# Designing a minibinder against a PLP-dependent aminotransferase family protein

The target is a PLP-dependent aminotransferase family protein from Bacillota.

Target sequence: MKKYYLIYQQIRSKILSGEYRSGQKLPSKRVLADMNGCSLITVQRAYAMLEDEGYLFTHERRGYFVAPIEASGLRSEENRTHRYLPEPTCSQRQDFEYSVWFQTARKVLSEKRELLLEKAPNKGCAVLRNAIADYLYRYRGMFAQPEDIIIGSGAEQLYQSVVQILGRERIYGIEDPCYEQICRVYQSEGAELCYLKMGTDGIETVELQKHFGVLHVTPFHSYPSGVTTSIAKRYEYLKWAQQNDSYIVEDDFDSEFFIPMHPIESLYALSGDQRVIYINTFSKSISPSMRIGYMILPQSLRKTYEQALGEFSCSVPVMDQYILAEFLANGSFERHLNRMRKKLKNMQKTLDNKQMLW

Starting binder: GKRKKIAKKLKKLFKKVLKRFKEISKRNPDSGKILEKRLKRKFRRLYDLIKNGSPDNREEIREAVYDLLHFLFRNFGSFDLPERLVDALR

Co-folded model of the target and the binder:
């Protein structure tokens, strides 16, 4: 421990205990250096640190004084310590290019500066919503206005928002089998569920005759069933929504790494911006620790959203939003996806080229 | 022969994958049961094709391997198990 820090700690402790009182003059730098058998520079450093932290102030040419601090409630020295929670060990390596992410983060921190301290807009930062809209257009063939994109802190928070927007009077139709977290979140929000039997092409047609007003589906690689719906089944869902004055939540959480020959259009794209809420996240495509997702609202729900949620701040930190926006905008996300797809393809090609069992 | 050695390696890998899969599925046991059945089917299909197949089954083997590689990557979020599968097939 360096000597300037020991001096700093001693003085700080005396101020906090009340041994040094508010307004009390402290020894000159030279006197304190002599008292501690150290250089003037060592004391200057300790005093500067105390002043920077607000424990001292200076009068010109008059010296250092203890800052006016209300002592009540500053701390209790009753022999109380807290037990720190154990830090997790890093147990599993993720296949993600952390160097590119950290380079992107460093660039954002240096360039955006004070903007990173601004409060996030209700729907999220414009830079991220624009970057998502551009990505969706270029790589998914989806037209979404940034105005209709809402940033949230992962899929679970977005499911909560769905209930807050659509209400609890509607019954929520869920795939059977389904991802348990969908059911858990909707139930914790007070929604009533209706389970809809999955066939080989999606929810069986007869199940759509049940009484419910929201259909939550994962049309592409549903979990845990693995079912992907045909274009015909997707039109069946859209027809159901229109005929019943009802809504669809399209949960598209696991589509970015797929290497399709002919991708099927999303329900949102087929709907013409009507009756479909589209949800996606970056948890699968980047990392589960990336607690950023988005939803795209249909035009018919803009006013309802603003009435229900329009007065709240976005739950995703501004810094994270700017870093992700840069990662999308500079092409790093697309290169990441292509690298993963290529790796899977190369594994298959290696086996194909071996001539291998005969 | 070579196919018999590969089939044995696949059986060992399946046991390791199943153990890992049960650990990550504790939070979602109902989904875990369904995914475990799909995992068993995919491994059994590949195992049977390698052990009992002929050169006429080359495309079926490619499809089974790709299907299993994709399933492992999607459910574990890394290339660790996919790479072990490729190594077992060498």
């Amino acid at each position: 421990m360096k000597k300037y820090y020991l001096i700093y700690q001693q003085i700080r402790s005396k101020i906090l205990s009340g041994e040094y009182r508010s307004g009390q003059k402290l020894p000159s730098k030279r006197v304190l250096a002599d008292m501690n058998g150290c250089s003037l520079i060592t004391v200057q450093r300790a005093y500067a640190m105390l002043e920077d932290e607000g424990y001292l102030f200076t009068h010109e040419r008059r010296g250092y004084f203890v800052a006016p601090i209300e002592a009540s409630g500053l701390r209790s020295e009753e022999n109380r310590t807290h037990r720190y929670l154990p830090e997790p060990t890093c147990s599993q390596r993720q296949d993600f290019e952390y160097s590119v992410w950290f380079q992107t983060a460093r660039k954002v921190l240096s360039e955006k500066r004070e903007l990173l301290l601004e409060k996030a807009p209700n729907k999220g930062c414009a830079v991220l919503r624009n970057a998502i809209a551009d990505y969706l257009y270029r790589y998914r063939g989806m037209f979404a206005q940034p105005e209709d994109i809402i940033i949230g802190s992962g899929a679970e928070q977005l499911y909560q928002s769905v209930v807050q927007i659509l209400g609890r009077e509607r019954i929520y139709g869920i795939e059977d089998p389904c991802y348990e977290q969908i059911c858990r979140v909707y139930q914790s929000e007070g929604a009533e569920l209706c389970y809809l039997k999955m066939g080989t092409d999606g929810i069986e047609t007869v199940e759509l005759q049940k009484h419910f007003g929201v259909l939550h589906v994962t049309p592409f690689h549903s979990y845990p069933s693995g079912v992907t719906t045909s274009i015909a089944k997707r039109y069946e869902y859209l027809k159901w929504a229109q005929q019943n004055d009802s809504y669809i939540v399209e949960d598209d959480f696991d589509s970015e790494f797929f290497i399709p020959m002919h991708p099927i259009e999303s329900l949102y794209a087929l709907s013409g911006d009507q009756r479909v809420i589209y949800i996606n996240t970056f948890s699968k495509s980047i990392s589960p620790s990336m607690r950023i997702g988005y939803m795209i609202l249909p035009q018919s729900l803009r006013k309802t959203y603003e009435q229900a949620l329009g007065e709240f701040s976005c739950s995703v930190p501004v810094m994270d939003q700017y870093i992700l926006a840069e990662f999308l905008a500079n092409g790093s996300f697309e290169r990441h996806l292509n690298r993963m797809r290529k790796k899977l393809k190369n594994m298959q090609k290696t086996l194909d080229n071996k001539q291998m069992l005969w | 022969g070579k196919r018999k050695k590969i089939a044995k390696k696949l059986k060992k890998l399946f046991k390791k994958v199943l153990k890992r899969f049960k650990e990550i599925s504790k939070r979602n046991p109902d989904s875990g049961k369904i995914l475990e059945k799909r995992l068993k089917r995919k491994f059994r299909r590949l195992y049977d094709l390698i052990k009992n197949g002929s050169p006429d089954n080359r495309e079926e083997i490619r499809e089974a391997v790709y299907d299993l590689l994709h399933f492992l990557f999607r459910n574990f979020g890394s290339f660790d198990l996919p790479e072990r599968l490729v190594d077992a097939l060498r």

All structures and binding changes here come from computer predictions of the interface, not from measurements.

## Helix 3 and the contacts on either side

Introducing P55E/R74Y/G77F into the binder raises its predicted affinity. Binder Tyr74 gives up arginine's salt bridge to target Asp254 and lies against that residue and Phe258. Binder Phe77 reaches target Lys284, where glycine made no lasting contact, while Glu55 only grazes the target's Trp358, which proline rested on. The added aromatic surface plausibly helps, though the substitutions can't be separated. This mutant becomes the parent sequence.

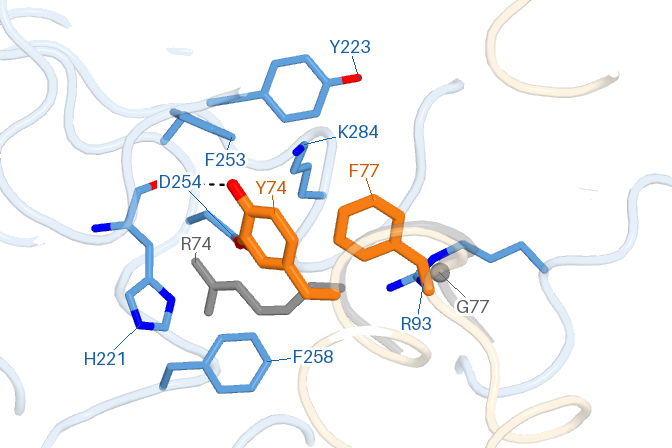
R74Y and G77F near target Asp254, Phe258 and Lys284, with old side chains gray, new ones orange and target residues blue. Throughout, dashed lines are the polar contacts of just the one model drawn; the text counts only contacts that most of the models share.

Consider K2R/I6V/S31D, which is predicted to worsen binding sharply. No reliable complex emerges, so only the old contacts offer clues. Binder Lys2 and Ile6 touch the target's C-terminal tail, and Ser31 hydrogen-bonds to target Glu180. I suspect Asp31, which would put one carboxylate beside another.

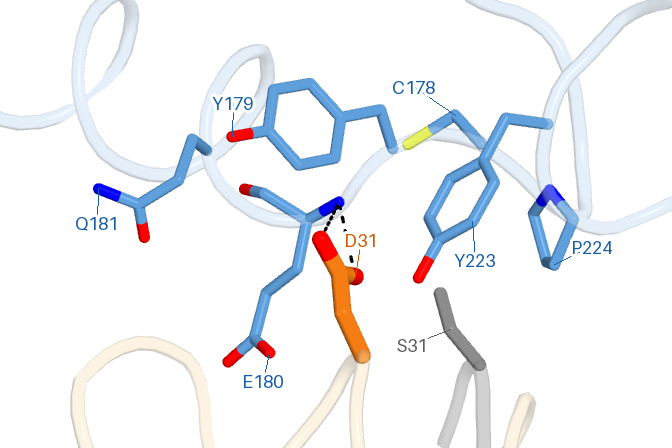
S31D beside target Cys178, Glu180, Tyr223 and Pro224.

The R38A/F77Y mutant looks like a worse binder than the parent sequence in the model. Binder Ala38 cannot make arginine's hydrogen bond to the backbone of target Pro224, and nearby binder residues lose contacts with target Glu180 and Arg184. Binder Tyr77 keeps target Lys284 and adds Phe257 and Pro288, so the loss may lie with Ala38.

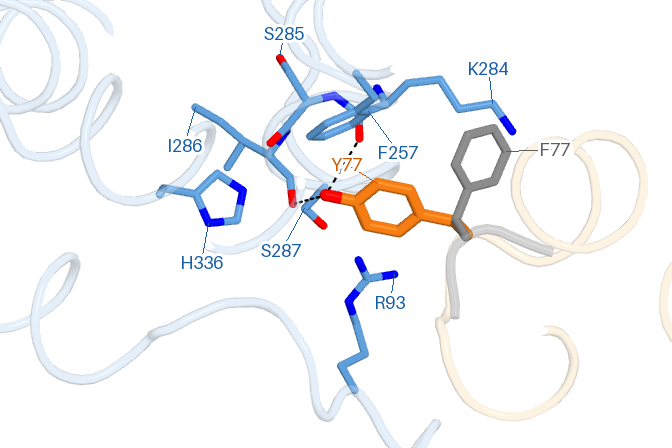
F77Y near target Phe257 and Lys284.

F73A/Y74I leaves the binder far weaker by prediction, with no dependable placement on the target. In the parent sequence, Phe73 sits against target Phe257 and Met340, and Tyr74 against target Asp254 and Phe258. Removing both rings probably leaves this largely hydrophobic patch underfilled.

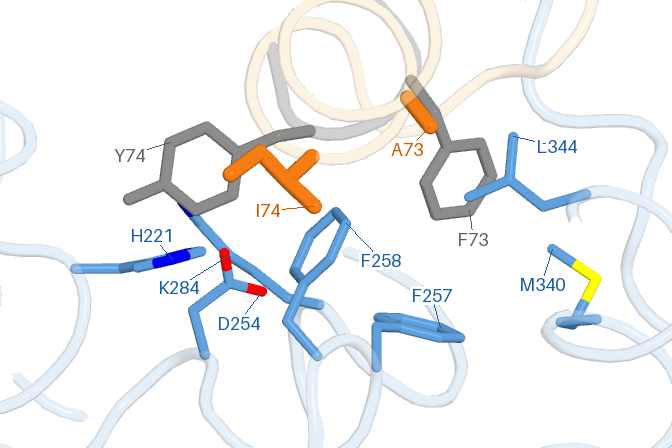
Y74I and F73A, overlaid on the parent's pose, near target Asp254, Phe257, Phe258 and Met340.

For the E55K mutant, the computed affinity declines. Binder Glu55 only brushes target Trp358, and lysine finds no stable partner. Farther off, binder Phe73 loses target Phe257 and Met340. The charge reversal is solely responsible, but the local contacts don't explain why.

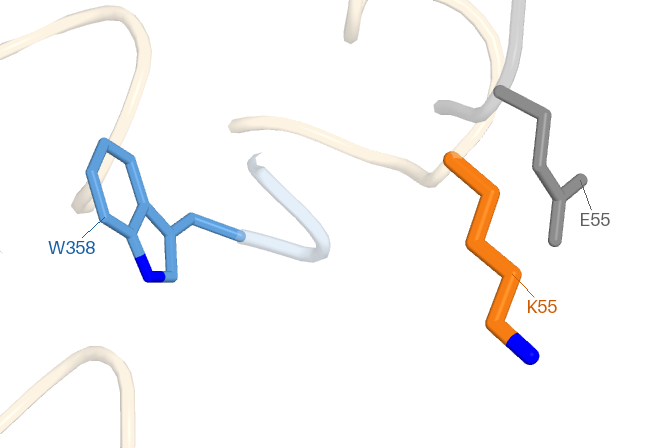
E55K near target Trp358.

## Helices 2 to 4 and the target's last helix

Introducing R38I/L89F lowers the predicted affinity steeply, and the model cannot settle on a complex. Isoleucine, like alanine, cannot supply binder Arg38's side-chain hydrogen bond to target Pro224. Phe89 also adds bulk where the binder's leucine meets target Leu351, so either substitution could be at fault.

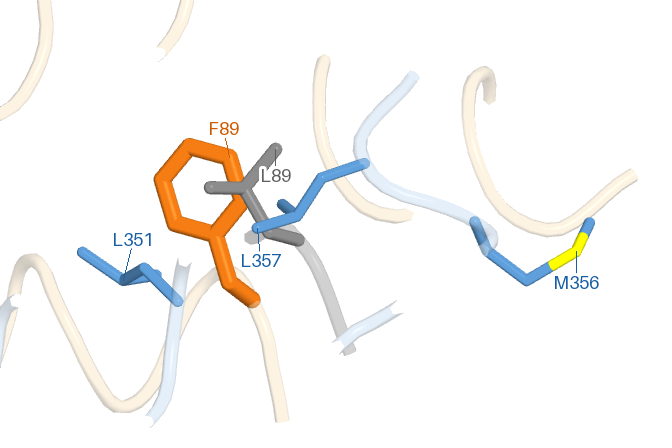
L89F near target Leu351, Met356 and Leu357.

Consider L35A/F79L, which the model expects to weaken binding greatly, again without a trustworthy pose. Binder Leu35 normally covers target Tyr223 and Pro224, while Phe79 nestles among target Asp95, Met340, Lys343, Leu344 and Met347. Both replacements stay hydrophobic but are smaller, suggesting that size matters at one or both sites.

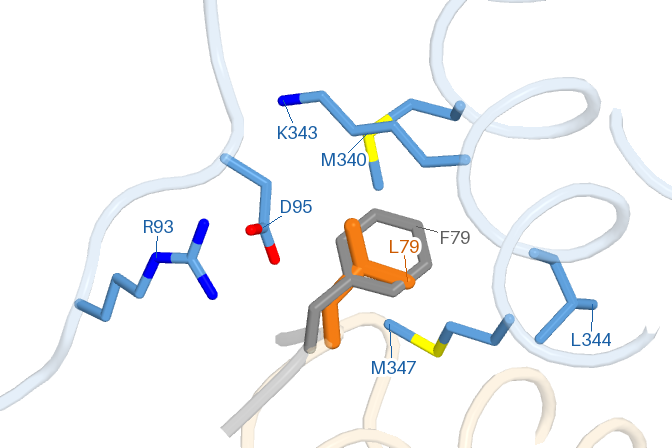
F79L among target Asp95, Met340, Lys343, Leu344 and Met347.

The D30K/Y66K mutant looks like a better binder than the parent sequence in the prediction. Binder Lys30 keeps the backbone hydrogen bond to target Glu180 and removes the like-charge pairing that aspartate brought. Binder Lys66 leans on target Gln348, as tyrosine did, and Arg62 and Leu69 now reach that glutamine too. Relief of repulsion is a likely contributor, and both substitutions carry forward.

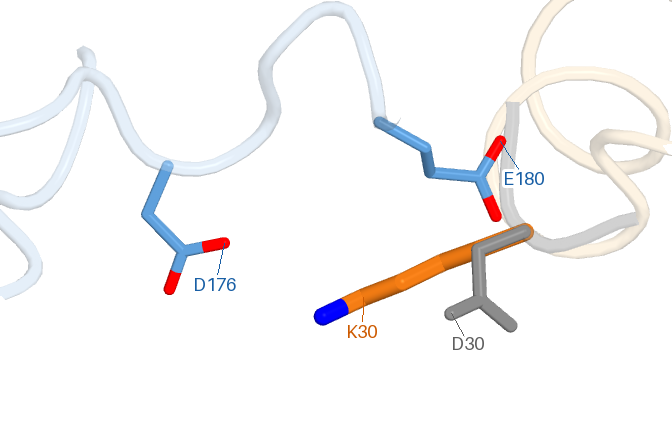
D30K near target Asp176 and Glu180.

R44N/E83D/L89F leaves the binder about equally good in the model. Binder position 44 has no persistent target contact either way, and Asp83 preserves glutamate's salt bridge to target Lys343. Binder Phe89 keeps target Leu351 and adds Leu357, but Arg62 loses its salt bridge to target Asp352. The parent sequence stays. Since Phe89 is tolerated here, R38I becomes the likelier cause of the R38I/L89F result.

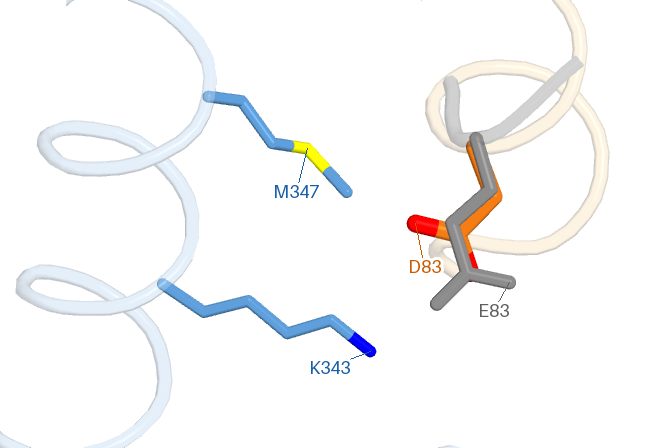
E83D beside target Lys343 and Met347.

## The target's C-terminal stretch

For the K2R/R90N mutant, the predicted affinity improves. Binder Arg2 settles against target Met356, whereas lysine by now only skims Leu357. Binder Asn90 makes only faint contacts, but removes a positive charge near target Lys354, which may help. Both substitutions are kept, and K2R now seems an unlikely cause of the K2R/I6V/S31D result.

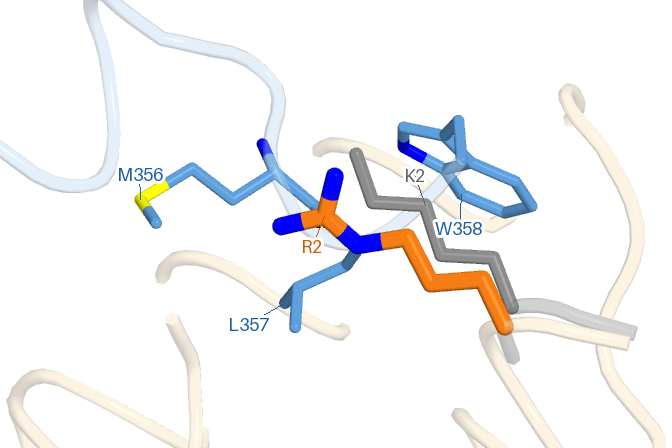
K2R near target Met356, Leu357 and Trp358.

Introducing V65A raises the computed affinity. Binder Val65 hardly reaches target Leu351 and Leu357, yet the smaller alanine sits against Leu351. Neighboring binder Lys66 gains that leucine too and takes over the salt bridge to target Asp352 from Arg62, which now hydrogen-bonds to the aspartate's backbone. Trimming the side chain probably lets helix 3 seat more closely. Ala65 joins the parent sequence.

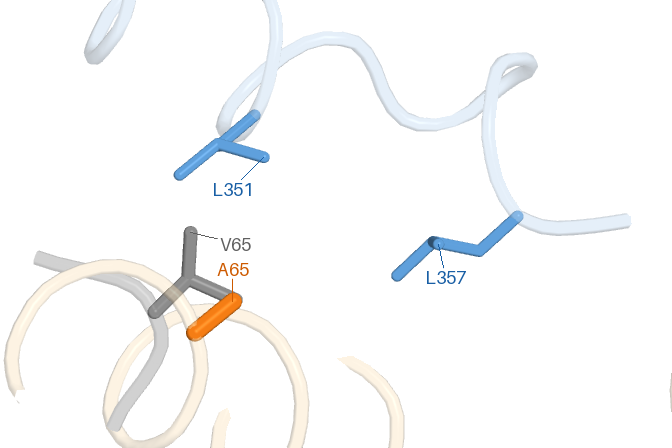
V65A near target Leu351 and Leu357.

## The target loops around Glu180 and Tyr223

Consider S31N/L35I, which is predicted to worsen binding. Binder Ile35 retains leucine's contacts with target Tyr223 and Pro224. Binder Asn31 still hydrogen-bonds to target Cys178 and Glu180, but loses serine's backbone bond to Glu180 and its contact with Tyr223. The bonds from binder Asn28 to target Arg184 and from binder Lys30 to target Glu180 also go, as if asparagine were too large for the spot.

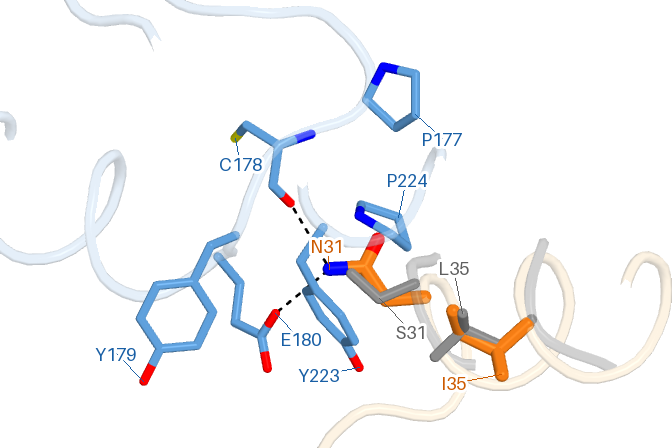
S31N and L35I near target Cys178, Glu180, Tyr223 and Pro224.

The R27E/S31N/N75Y mutant looks weaker than the parent sequence in the model. Binder Glu27 keeps arginine's backbone bond to target Arg184, and Tyr75 firms up a marginal contact with target Tyr223. However, binder Asn31 loses serine's hydrogen bonds to target Glu180. Binder Lys30 also lets go of Glu180 and pairs with target Asp176.

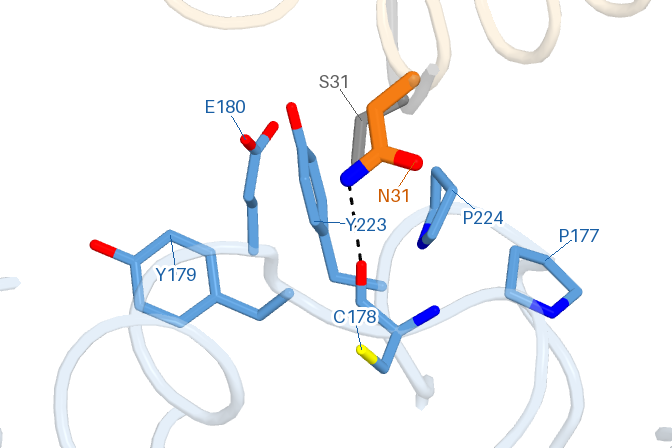
S31N near target Cys178, Glu180 and Pro224.

S31N/N75Y/S78D leaves the binder weaker by prediction. Binder Tyr75 again meets target Tyr223, and Asp78, like serine, scarcely contacts target Asp95. Binder residues 30 and 31 both lose their backbone bonds to target Glu180. S31N is never tested alone, but every mutant carrying it fares worse and disturbs the bonding to Glu180, making it the natural suspect.

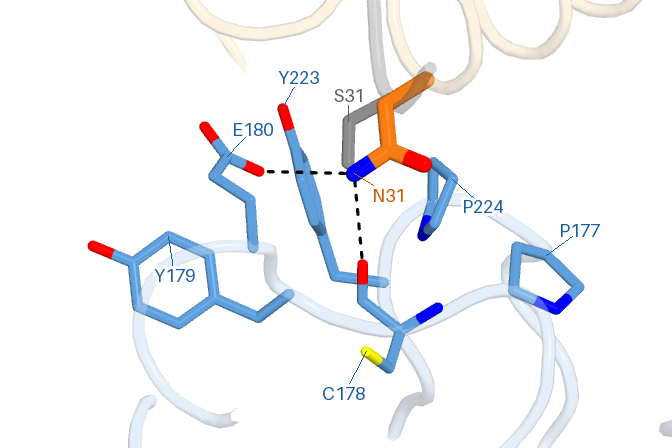
S31N beside target Cys178, Glu180 and Tyr223.

## The whole interface

The best design is the V65A mutant, which carries K2R/D30K/P55E/V65A/Y66K/R74Y/G77F/R90N relative to the start. It is predicted to bind far better than the starting binder, with a confidently modelled interface.

Final binder: GRRKKIAKKLKKLFKKVLKRFKEISKRNPKSGKILEKRLKRKFRRLYDLIKNGSEDNREEIREAAKDLLHFLFYNFFSFDLPERLVDALN

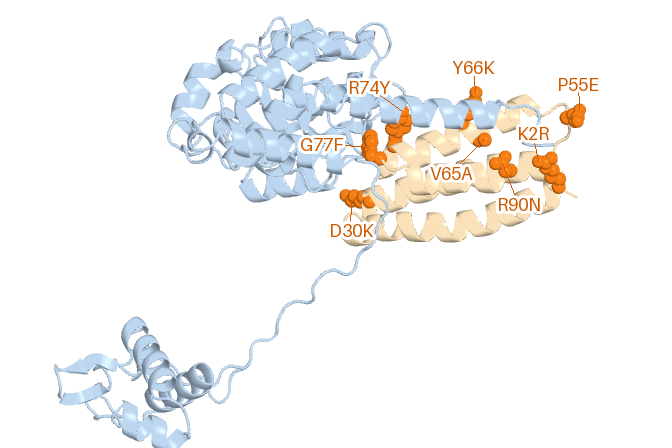
The final complex, with the target pale blue, the binder pale orange and side chains that differ from the start shown as orange spheres.

The predictions favor aromatic side chains at binder positions 73, 74, 77 and 79, covering target Phe257, Phe258, Lys284 and the Met340 to Met347 helical face. Against target Leu351, they prefer alanine to valine at binder position 65. Binder Lys66 and an acid at 83 supply charge partners for target Asp352 and Lys343, and binder position 55 does better with glutamate than lysine.

At the target's Glu180 and Pro224 loops, the favored binder has lysine at 30, a small hydrogen-bonding serine at 31, leucine at 35 and arginine at 38 to reach the target backbone. Most of these preferences are inferred from combined substitutions. With that caveat, the predictions argue against acids next to target Glu180 and, on the binder, against enlarging Ser31, making position 38 nonpolar or shrinking the aromatic residues.